Engineer: A tyrosine is the only aromatic residue in this site on a response regulator from Halomicroarcula, where a short loop lies beside helical surfaces.

The target is MGCVEVGTGSSDAGESHRVLVVDDNQALAAVVAESLEQIDSELRTSCTTEPADALRRLREGCVDCLVTDYEMPDLDGLALVDRDGTDTPFVVFTQRRDDGIARAVADRGGAYLRKGASREQYRRLATLVRDQLGR

The starting design, an 82-residue minibinder, is DKSEKALIKIIKIMITMMILFLRFYLEDDDDKDDDDEDYEFIMSKMRIIMRAHNVDDKEIKKDILSFFSEIYKELKEIKKKQ

Analyst: Every structure and binding outcome here is a computational prediction, not a measurement. Each trial changes the best binder so far, the reference, and is compared with it.

Engineer: Trial 1 changes E to H at position 27 and S to M at 44. Is affinity enhanced?

Analyst: No, predicted affinity is greatly diminished. The binder's E27, in a loop, hydrogen bonds to the target's S118 and the backbone of A117 and S118, while S44 only grazes target Q38. The variant has no reliable placement. Histidine may be a poor substitute for the carboxylate, but neither change is isolated.

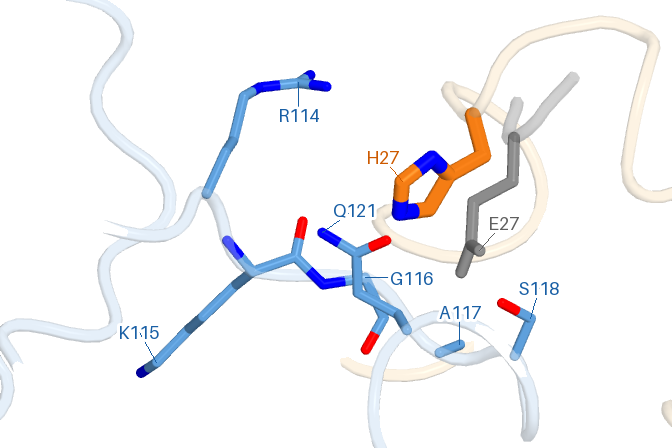
E to H at position 27, near target G116, A117 and S118, with the old side chain gray, the new orange and target residues blue. Dashes in these pictures mark polar contacts in a single prediction; the description keeps to bonds found in a majority of the models.

Engineer: Trial 2 changes L to Y at position 20 and F to S at 41. Should I prioritize it?

Analyst: No, predicted binding falls. Y20, in the binder's first helix, adds packing on target L28 and V31 and a hydrogen bond to Y122. But in the second helix, serine gives up F41's packing against target S118, R119 and Y122, which probably outweighs that gain.

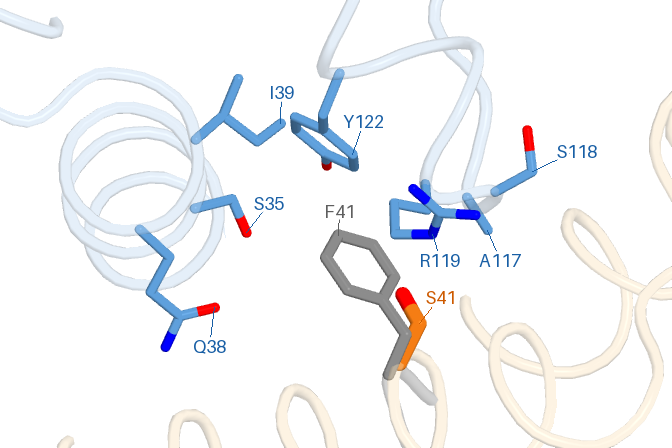
F to S at position 41, near target S118, R119 and Y122.

Engineer: Rate trial 3: D to E at position 33, E to A at 37 and I to Y at 49. Helps, hurts or neutral?

Analyst: It hurts badly in the prediction. In the reference, D33 forms salt bridges with target R119 and R123, E37's backbone bonds to R119, and I49 rests on A27 and V31. Tyrosine may be too bulky there, but no dependable pose emerges to show it.

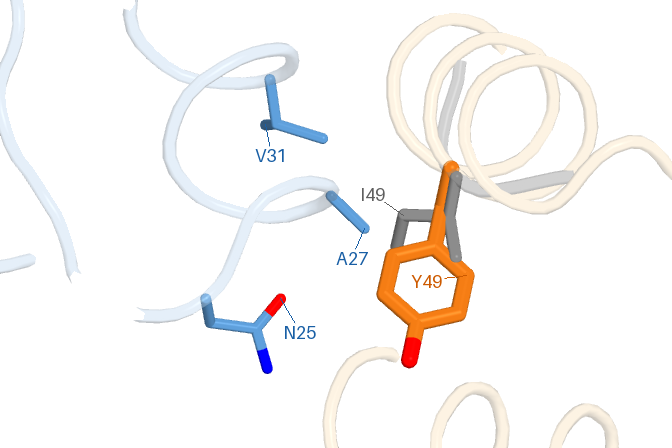
I to Y at position 49, near target N25, A27 and V31.

Engineer: Trial 4 changes I to Y at position 48 and I to A at 49. Should it bind worse?

Analyst: Yes, it is predicted to be far worse. These second-helix isoleucines cover target A27, A30, V31 and E34, and without them the binder's placement is uncertain. Enlarging one while shrinking the other probably spoils a close hydrophobic fit.

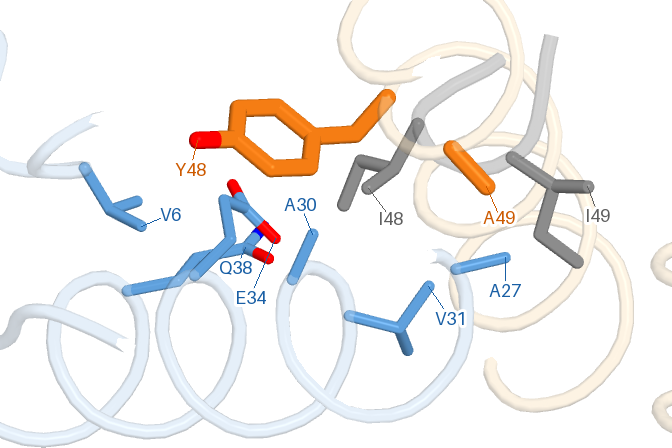
I to Y at position 48 and I to A at 49, near target A27, A30, V31 and E34.

Engineer: Trial 5 changes T to L at position 16, F to Q at 41 and K to Y at 45. True or false: binding changes very little.

Analyst: False; modelled binding deteriorates sharply, with no trustworthy pose. In the reference, T16 touches target L28, and K45 lies on V31 while hydrogen bonding to S35 and Q38. With the binder's F41 ring also gone, the blame cannot be assigned.

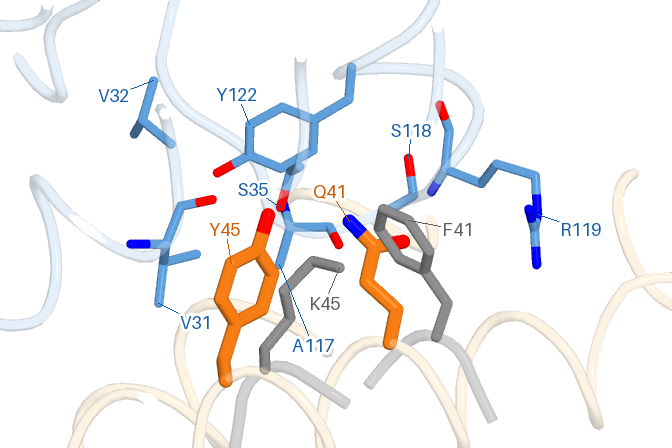
F to Q at position 41 and K to Y at 45, overlaid on the reference pose near target V31, S35 and Y122.

Engineer: Trial 6 changes F to M at position 24, E to P at 27 and H to Q at 53. Is affinity enhanced?

Analyst: No, computed affinity is much diminished, and the new contacts are uncertain. The binder's F24 lies against target A117 and S118 in the reference, and H53 only brushes A27. Proline cannot reproduce the glutamate's hydrogen bonds and restricts the backbone, which may contribute.

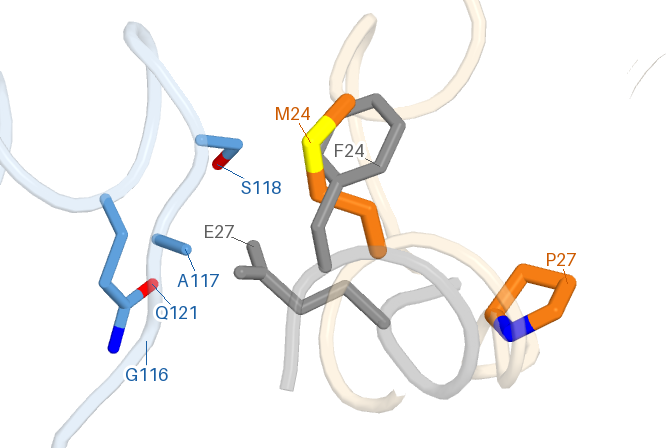
E to P at position 27 and F to M at 24, overlaid on the reference pose near target G116, A117 and S118.

Engineer: Trial 7 changes E to L at position 27 and R to N at 51. Is it a priority to make?

Analyst: No, expected binding falls, and the pose is unresolved. Leucine's side chain cannot hydrogen bond to the target loop, and neutral asparagine cannot keep R51's salt bridge to target E34. Either loss could matter.

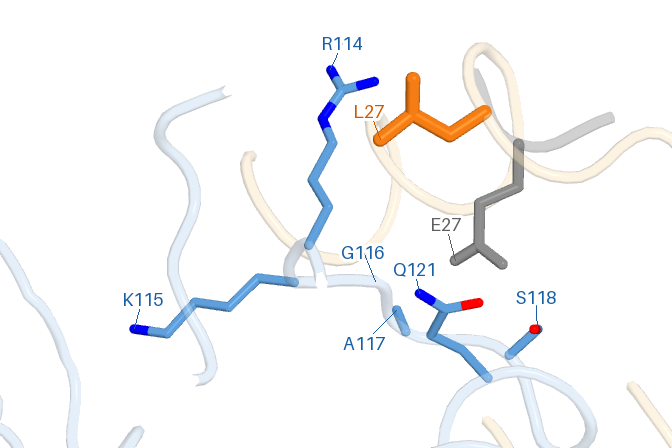
E to L at position 27, overlaid on the reference pose near target G116, A117 and S118.

Engineer: How do you rate trial 8, F to L at position 41?

Analyst: It hurts predicted binding severely, and here the change is isolated. No credible pose remains. Leucine is hydrophobic too, so the surface formed by target S118, R119 and Y122 seems to need the ring's size or flat shape.

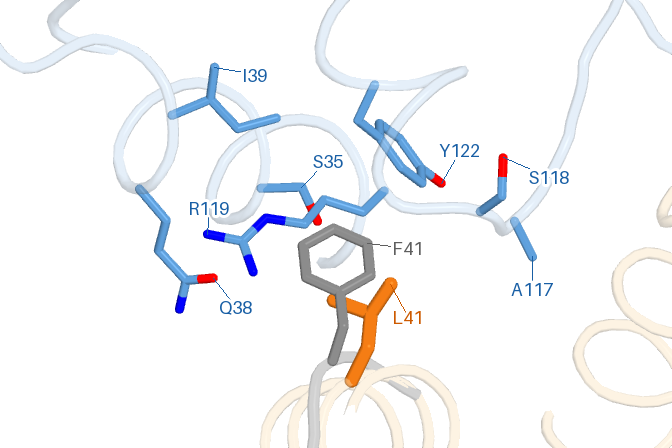
F to L at position 41, near target I39, R119 and Y122.

Engineer: Trial 9 changes R to Q at position 23 and D to N at 29. Should it bind worse?

Analyst: No, it is predicted to bind far better, and becomes the reference. The binder's R23 hydrogen bonds to target Q95 but sits near the positive K115. Neutral Q23 packs against K115 and G116 instead, plausibly relieving repulsion. Binder I19 also gains contact with target L28. Position 29 has no steady contact either way, though it may contribute.

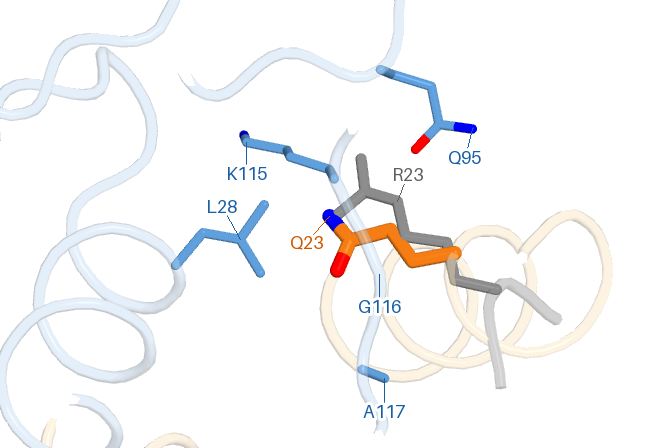
R to Q at position 23, near target Q95, K115 and G116.

Engineer: Trial 10 changes K to I at position 45 and I to H at 48. True or false: binding barely moves.

Analyst: False; predicted binding deteriorates greatly, leaving no reliable arrangement. Isoleucine cannot make K45's hydrogen bonds to target S35 and the A117 backbone, and histidine is more polar than the isoleucine covering target A30 and V31. Both are plausible costs.

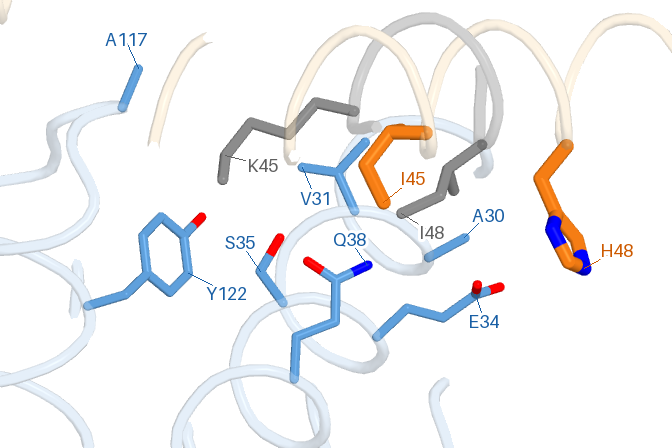
K to I at position 45 and I to H at 48, overlaid on the reference pose near target V31, E34 and S35.

Engineer: Trial 11 changes L to I at position 20, E to S at 27 and D to S at 28. Is affinity enhanced?

Analyst: No, modelled affinity is diminished. S27 keeps the hydrogen bonds to the target loop but loses packing on S118, which binder S28 only skims. Binder positions 20 and 42 both lose contact with target A117, with I20 shifting to L28. Looser packing around the loop may be responsible.

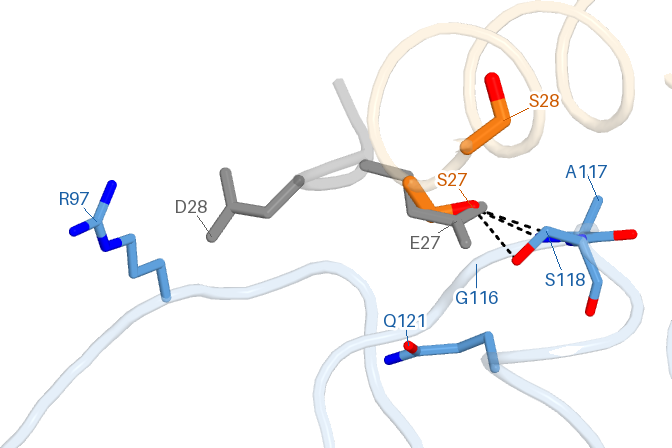
E to S at position 27 and D to S at 28, near target R97, A117 and S118.

Engineer: Trial 12 changes F to V at position 41 and H to V at 53. Should I prioritize it?

Analyst: No, predicted binding falls steeply. The binder's F41 now touches target S35, I39, S118, R119 and Y122, whereas valine reaches only R119. Position 53 stays marginal, so the missing ring is the likelier cause, consistent with trial 8.

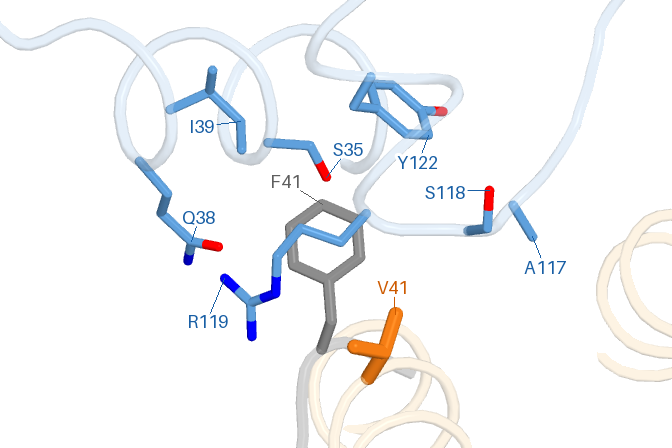
F to V at position 41, near target S35, I39, R119 and Y122.

Engineer: Rate trial 13: E to T at position 27 and D to R at 31.

Analyst: Neutral in the prediction, so the reference stays. T27 moves its hydrogen bonding to target R114 and the K115 backbone, suggesting that a small polar residue can find other partners. R31 removes a negative charge near target E120 but makes no lasting contact.

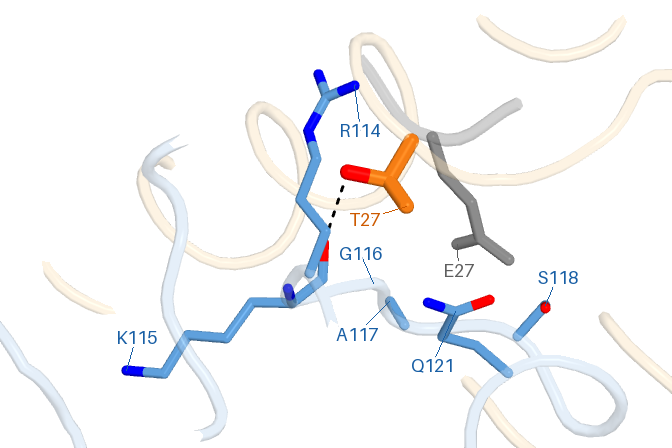
E to T at position 27, near target R114, K115 and G116.

Engineer: Trial 14 changes M to V at position 46. Should it bind worse?

Analyst: No, it is expected to bind better, and becomes the reference. Neither side chain steadily touches the target, so direct contacts don't explain it. Binder L20, F24 and E37 gain packing on target V31, S118 and R119 respectively, so valine may alter how the helices settle.

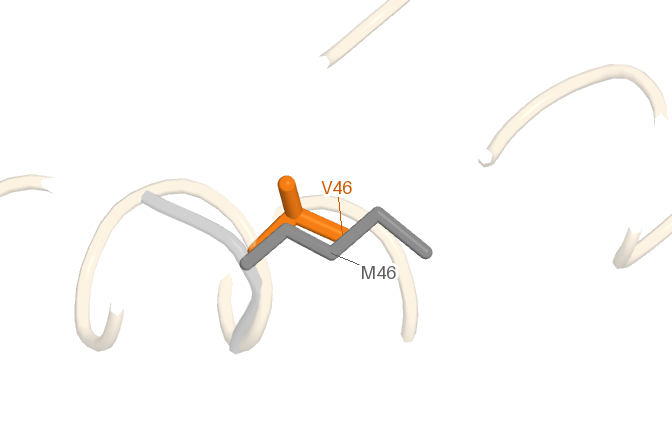
M to V at position 46, with no target residue close enough to draw.

Engineer: Trial 15 changes T to D at position 16, E to D at 27 and D to E at 28. True or false: binding changes very little.

Analyst: False; computed binding improves, and all three are carried forward. D16 trades packing on target L28 for a hydrogen bond to N25. The shorter D27 preserves the bonds to target A117 and S118, while position 28 loses its salt bridge to target R97. The new hydrogen bond may help, but no change can take sole credit.

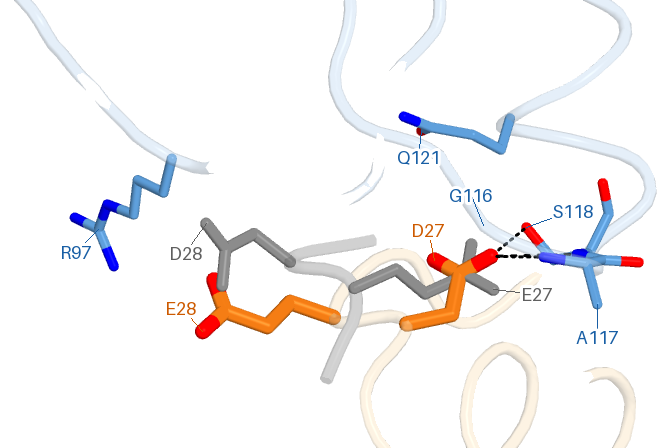
E to D at position 27 and D to E at 28, near target R97, A117 and S118.

Engineer: Trial 16 changes I to L at position 19, D to K at 33 and I to R at 49. Is affinity enhanced?

Analyst: No, predicted affinity is greatly diminished, and no convincing pose forms. In the reference, I19 touches target L28, I49 covers A27 and V31, and D33 has no steady partner. A long, charged arginine on that nonpolar patch is a likely cause, though unproven.

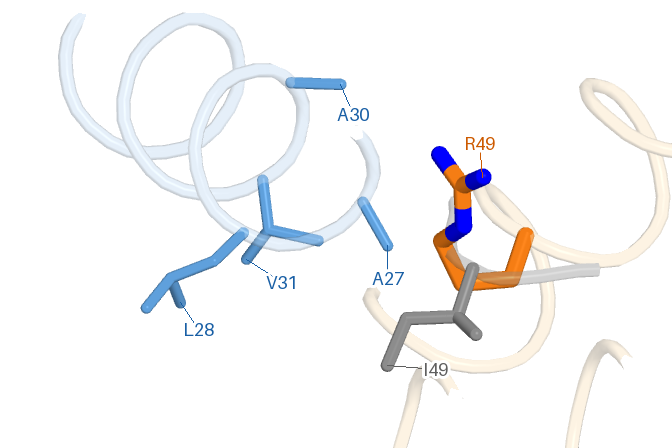
I to R at position 49, near target A27, L28 and V31.

Engineer: Trial 17 changes N to D at position 29 and K to R at 45. Should I prioritize it?

Analyst: No particular reason; predicted binding is about the same, and the reference stays. R45 keeps lysine's contact with target V31 and hydrogen bond to S35, adding a bond to Q38 but leaving Y122. D29 loses the contacts that N29 now makes with target E120 and Q121. Gains and losses may cancel.

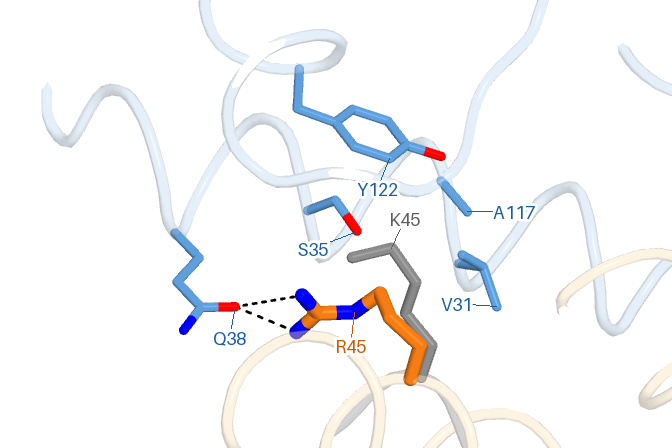
K to R at position 45, near target V31, S35, Q38 and Y122.

Engineer: Which design is best overall?

Analyst: The one from trial 15, predicted to bind far better than the start. It carries T to D at position 16, R to Q at 23, E to D at 27, D to E at 28, D to N at 29 and M to V at 46.

Its sequence is DKSEKALIKIIKIMIDMMILFLQFYLDENDDKDDDDEDYEFIMSKVRIIMRAHNVDDKEIKKDILSFFSEIYKELKEIKKKQ

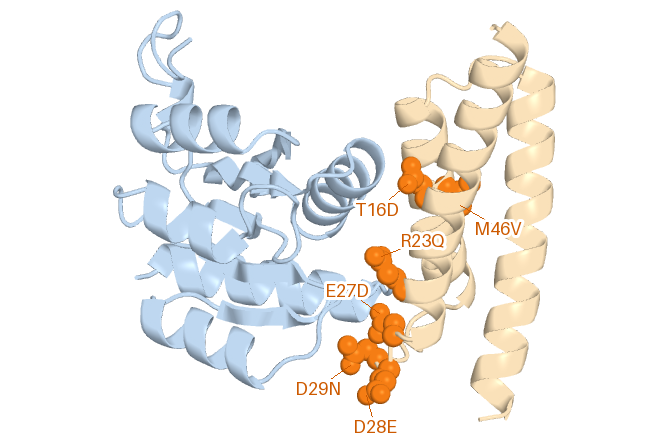
The final complex, with the target pale blue, the binder pale orange and side chains that differ from the start as orange spheres.

Engineer: What does this target want from a binder?

Analyst: On the binder's second helix, the predictions favor phenylalanine at 41 against target I39, S118, R119 and Y122. They favor a long hydrogen bond donor, lysine or arginine, at 45 for target S35, and isoleucines at 48 and 49 over the patch around target V31. Salt bridges flank this core, from binder E37 and D38 to target R119 and from binder R51 to target E34.

Facing the target loop, they favor neutral glutamine at 23 and a hydrogen bonding side chain at 27, aspartate in the best design. Aspartate at 16 reaches target N25, and valine at 46 appears to help indirectly.

They disfavor smaller residues at 41, a positive charge beside target K115, nonpolar residues or histidine at 27, and bulky or charged replacements at 48 and 49. Only positions 41 and 46 are changed alone, so the other preferences are less certain.